User: What chemical problem does this site on a DUF4174 domain-containing protein from Bacteroidota pose for a nanobody?

Target: MTFHNGLGQNLQSHKWNSRVILLFSDEFDSEKLQLQRTEIFSDPDGLKDRKLIVYTVLRSGYSKEPFKGEWIKSNQFASLKKSKEDFEVVLIGLDGMVKFRNDSLVPIQRIFDIIDGMPMRRLELKQKN

Starting nanobody: QVQLVESGGGLVQAGGSLRLSCAASGSTSNIKVMGWYRQAPGKQRELVAVILNGVLASYADSVEGRSTISSDNAKNTVYLQLSSLKPEDTAVYYCNAIQIPNRRTLGYKSYWGQGTQVTVSS

Reply: The site mixes grease with charge. Target L35, F41, F28 and F67 share its helices and loops with acidic E31 and E39 and basic R37, so a binder must cover nonpolar surface while accommodating charged groups. All structures and binding changes here are computed predictions, not laboratory measurements. Numbering is sequential along each chain, not an antibody scheme.

User: What does I to L at binder position 98 do?

Reply: In CDR3, I98 rests against target E31 and L35. With leucine, the modelled interface improves greatly, making this the best design so far. L98 keeps the same partners, while binder V33 shifts from target T38 to Q34, and binder L56 and R103 lose contacts with target P66 and S42. Branching farther from the backbone probably fits this spot better.

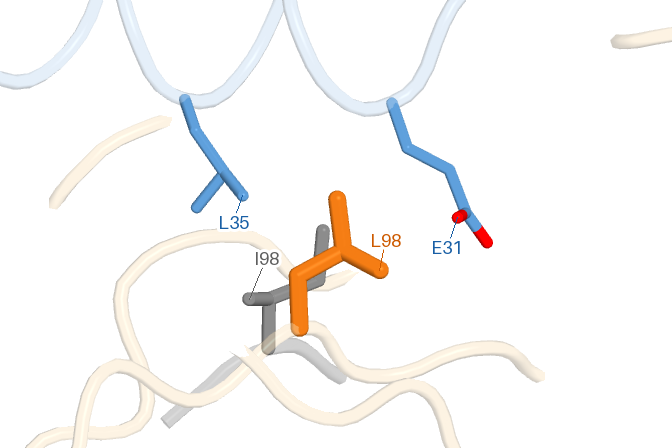
I to L at position 98 beside target E31 and L35, with the old side chain gray, the new one orange and target residues blue. Here and below, any dashes link polar atoms that lie close in one sampled model; the text goes by what most predictions agree on, which may be fewer bonds.

User: And L to S at position 106?

Reply: This CDR3 leucine lies against target L105, V106 and P107. The modelled interface is essentially unchanged, so leucine stays. Serine finds no lasting partner, and binder R103 loses its salt bridge to target E39, suggesting that these contacts are dispensable here.

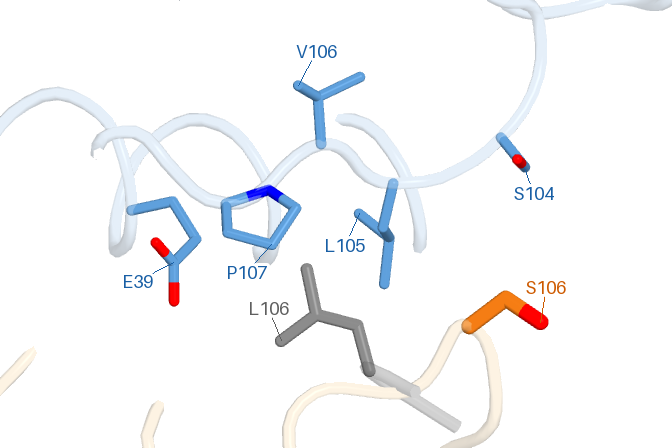
L to S at position 106, with target E39, L105, V106 and P107.

User: What about I to V at position 100?

Reply: I100, also in CDR3, touches target L35. The modelled interface holds about level, and isoleucine is retained. Valine only grazes L35, while binder V50 picks up target Q34. A little shortening seems tolerable.

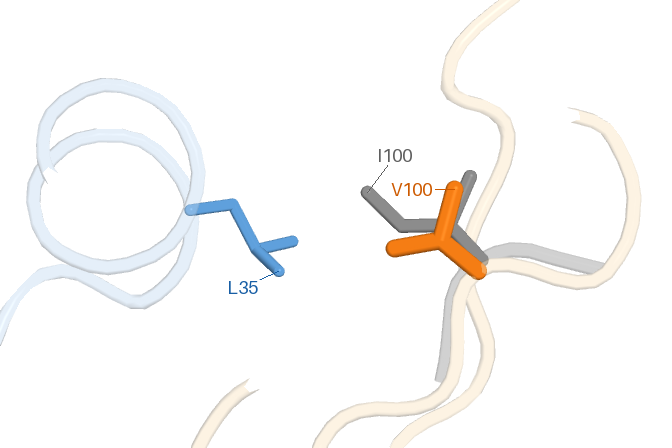
I to V at position 100 beside target L35.

User: How does S to R at position 58 fare?

Reply: S58 in CDR2 sits against target F28 and F67 and hydrogen-bonds to R37. The modelled interface deteriorates sharply, and the mutant cannot be placed reliably. Arginine may be too long for the space, and it brings positive charge near R37.

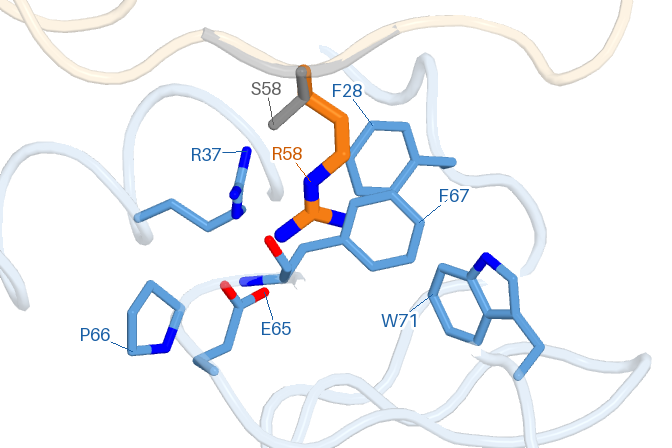
S to R at position 58, overlaid on the earlier pose, with target F28, R37 and F67.

User: Suppose L to G at position 98 comes with R to Y at position 103?

Reply: In CDR3, L98 covers target E31 and L35, and R103 forms a salt bridge with E39. Together the replacements make the modelled interface deteriorate badly, leaving the pose uncertain. Glycine removes packing and tyrosine removes a charge, but their effects cannot be separated.

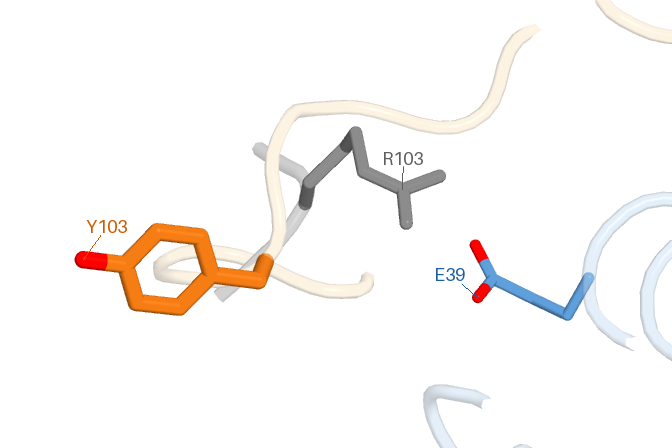
R to Y at position 103, overlaid on the earlier pose, with target E39.

User: And L to V at position 98, alone?

Reply: This again replaces the leucine against target E31 and L35. The modelled interface deteriorates steeply, with no dependable pose. Valine is shorter and branches next to the backbone, so it probably cannot fill the same space.

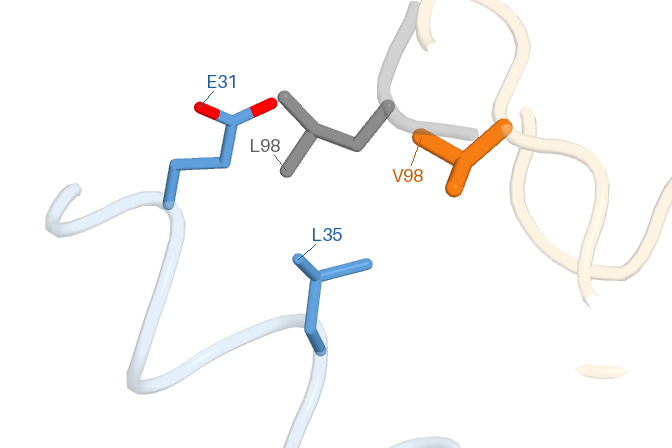
L to V at position 98 beside target E31 and L35.

User: What of L to D at position 52 with Y to L at position 59?

Reply: Both are in CDR2, where L52 leans on target R37 and T38, and Y59 just brushes F67. A large deterioration of the modelled interface follows, and the binder's placement becomes unclear. Aspartate might seem a partner for R37, but it sacrifices nonpolar packing. Either replacement could be responsible.

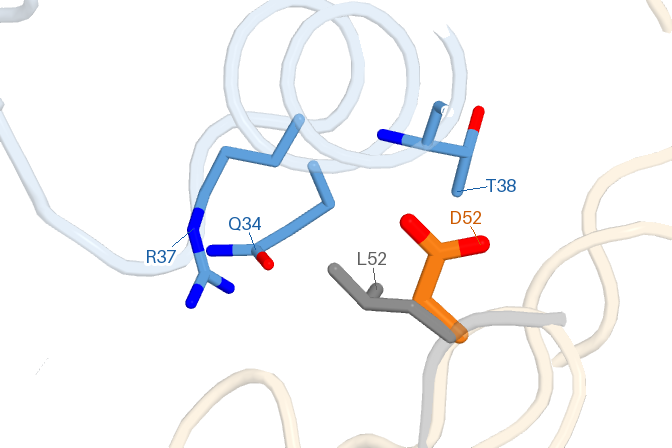
L to D at position 52, overlaid on the earlier pose, with target Q34, R37 and T38.

User: What happens with S to N at position 58?

Reply: The serine contacts target F28 and F67 and hydrogen-bonds to R37. The modelled interface improves, and this mutant becomes the best design so far, carrying L98 and N58. Asparagine keeps the same contacts, so they do not explain the gain. Its modestly larger, neutral amide may fit more snugly.

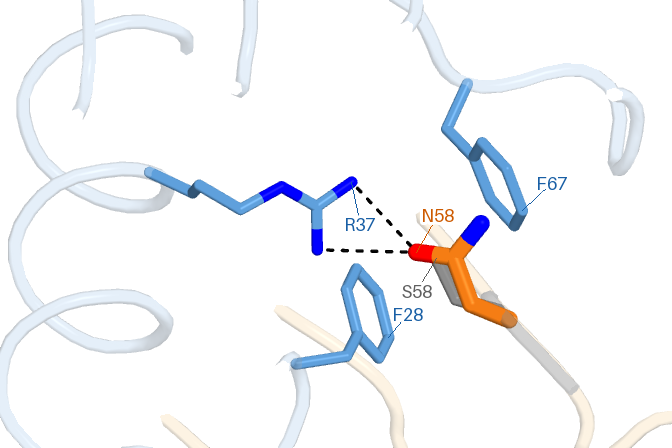
S to N at position 58 among target F28, R37 and F67.

User: How about N to L at position 53 with Y to G at position 108?

Reply: N53 in CDR2 touches target T38 and hydrogen-bonds to its backbone. Y108 in CDR3 hydrogen-bonds to target E31 and lies across E31, K32, L35 and L105. The modelled interface deteriorates severely, and no trustworthy pose emerges. Losing the amide, the aromatic ring or both could account for it.

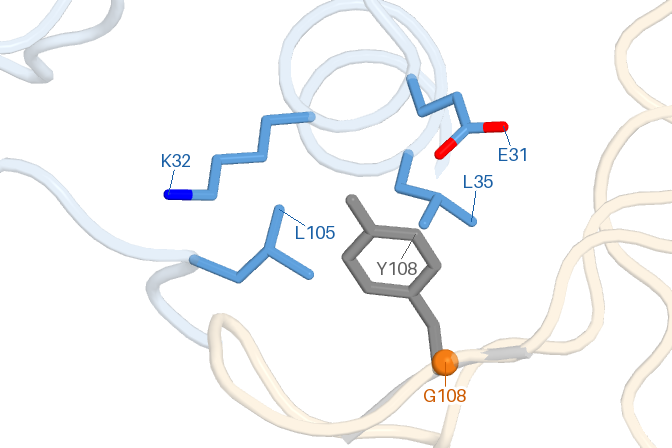
Y to G at position 108, overlaid on the earlier pose, with target E31, K32, L35 and L105.

User: And L to V at position 52?

Reply: Leucine here spans target R37 and T38. With valine, the modelled interface deteriorates greatly. V52 keeps T38 but loses R37, although binder L106 gains target E39. Leucine's reach toward R37, whose side chain has a nonpolar stem, probably matters.

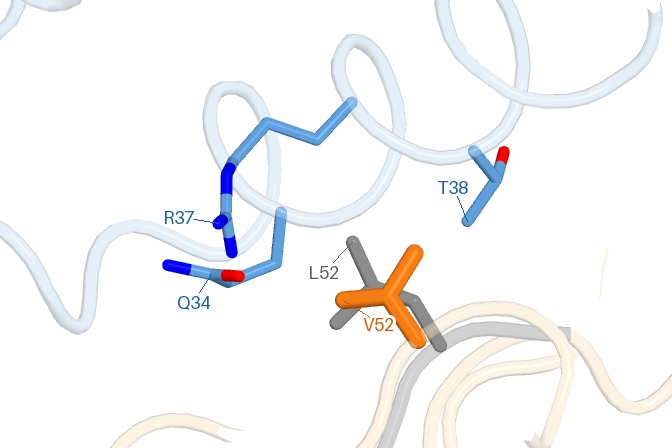
L to V at position 52, with target Q34, R37 and T38.

User: What does L to I at position 98 do now that N58 is present?

Reply: L98 still meets target E31 and L35. Restoring isoleucine makes the modelled interface deteriorate sharply, without a reliable pose. These side chains are isomers, so shape, rather than size or greasiness, appears to decide this position.

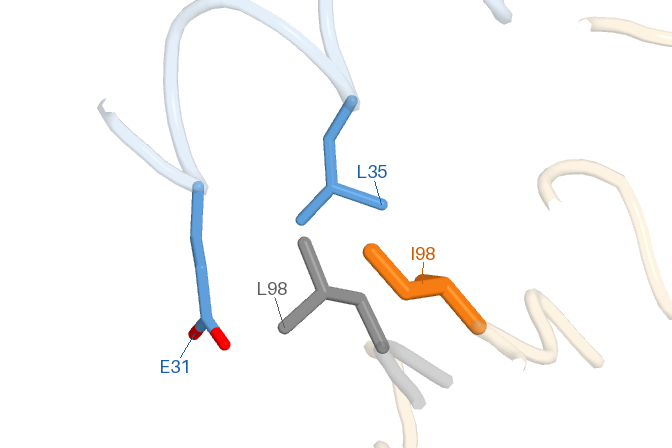
L to I at position 98 beside target E31 and L35.

User: What about P to L at position 101 with G to V at position 107?

Reply: Neither CDR3 residue has a persistent target contact. The modelled interface improves, so both replacements join the best design so far. The new side chains also lack steady partners, but binder L106 now reaches target E39. Exchanging proline and glycine may reshape the loop, though neither replacement can be credited alone.

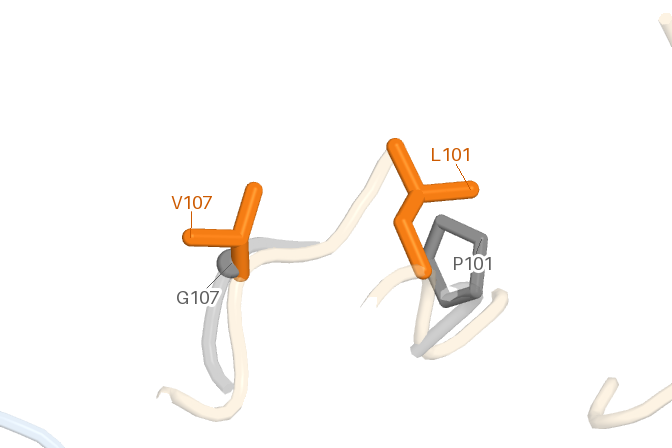
P to L at position 101 and G to V at position 107, with no target residue near enough to draw.

User: And I to P at position 100?

Reply: I100 rests on target L35. The modelled interface deteriorates heavily, and the pose is unresolved. Since valine is tolerated in an earlier design, proline's constrained backbone and missing amide hydrogen are likelier causes than shortening alone.

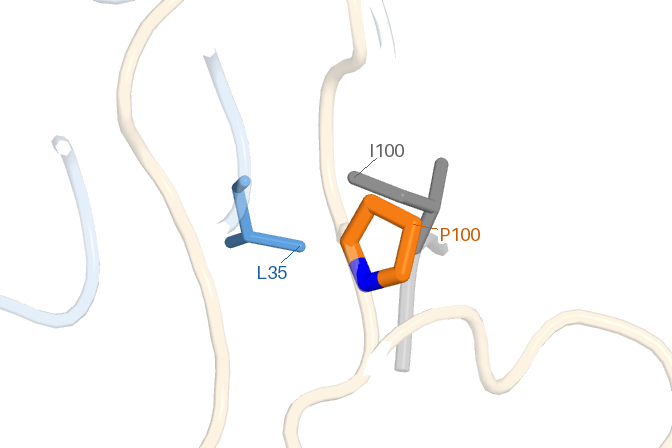
I to P at position 100, overlaid on the earlier pose, with target L35.

User: What follows from V to H at position 33 with L to H at position 106?

Reply: V33 in CDR1 nestles against target Q34 and L35, while binder L106 touches target E39, L105, V106 and P107. The modelled interface deteriorates drastically, with no convincing placement. Polar rings may suit these spots poorly, but the pair does not reveal which matters.

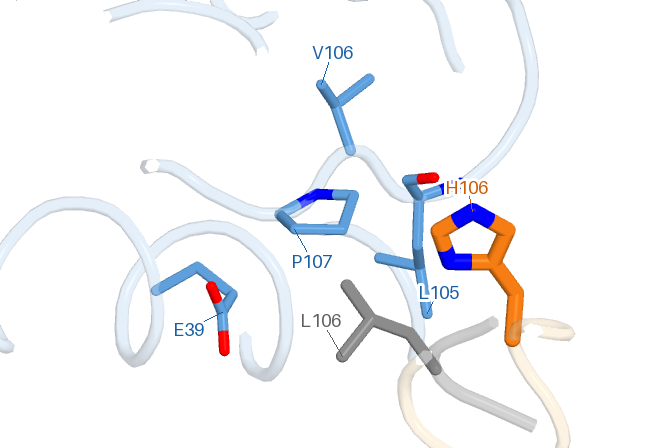
L to H at position 106, overlaid on the earlier pose, with target E39, L105, V106 and P107.

User: And V to L at position 33?

Reply: Valine's partners are target Q34 and L35. Here the modelled interface deteriorates by a wide margin. Leucine keeps both, but binder K32 and N53 stop packing against target T38, and binder I100 leaves L35. New contacts from binder N53 to target S42 and binder R103 to target E39 do not compensate. The extra bulk probably displaces neighbouring loops.

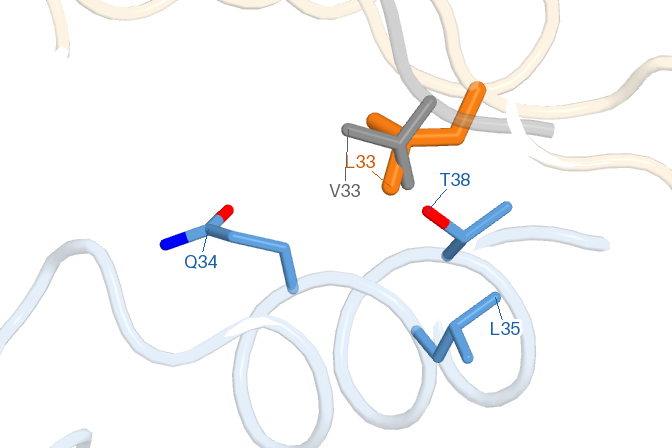
V to L at position 33, with target Q34, L35 and T38.

User: What about L to D at position 106?

Reply: The leucine lies against target E39, L105, V106 and P107. The modelled interface deteriorates strongly. Aspartate touches only target S104 and L105. Serine is tolerated in an earlier design, so negative charge near E39 is a likelier cause than lost packing alone.

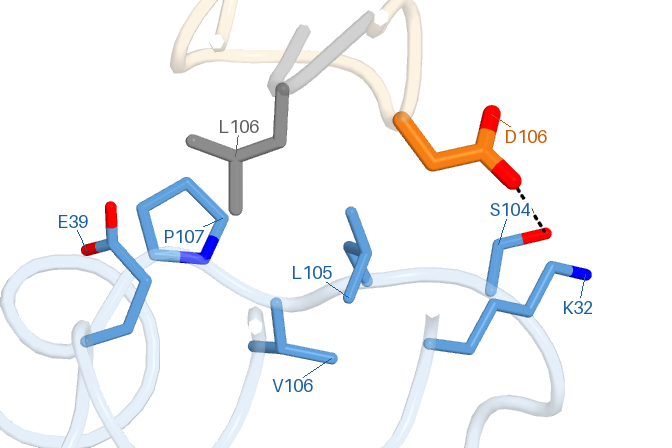
L to D at position 106, with target E39, S104, L105, V106 and P107.

User: Which design is best overall?

Reply: The one combining I to L at position 98, S to N at 58, P to L at 101 and G to V at 107. Its modelled interface is confidently placed and greatly improved over the start.

Final nanobody: QVQLVESGGGLVQAGGSLRLSCAASGSTSNIKVMGWYRQAPGKQRELVAVILNGVLANYADSVEGRSTISSDNAKNTVYLQLSSLKPEDTAVYYCNALQILNRRTLVYKSYWGQGTQVTVSS

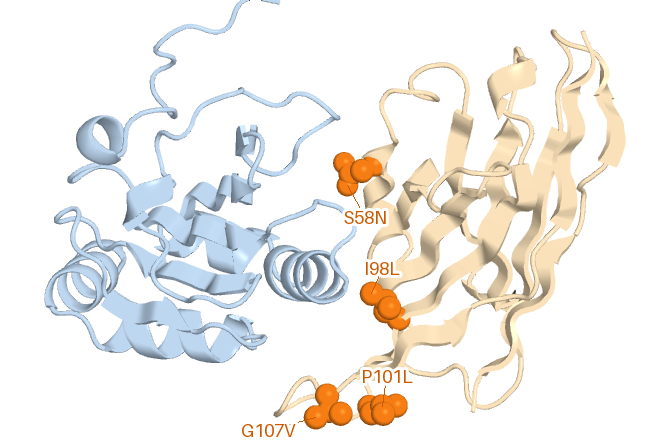
The final complex, with the target pale blue, the binder pale orange and side chains differing from the start as orange spheres.

User: So what does this target want from a binder?

Reply: The predictions favor closely fitted aliphatic side chains along the target helix: leucine at binder position 98 against E31 and L35, leucine at 52 against R37 and T38, and valine at 33 against Q34 and L35. At binder 58 they favor neutral asparagine, meeting target F28, F67 and R37. Binder N53 hydrogen-bonds to the backbone of target T38, and binder Y108 and S110 to target E31, though none is tested alone. Binder L101 and V107 help as a pair, and positions 100 and 106 allow some trimming.

In the binder, the predictions argue against isoleucine or valine at 98, valine at 52, extra bulk at 33, arginine at 58, proline at 100 and aspartate at 106.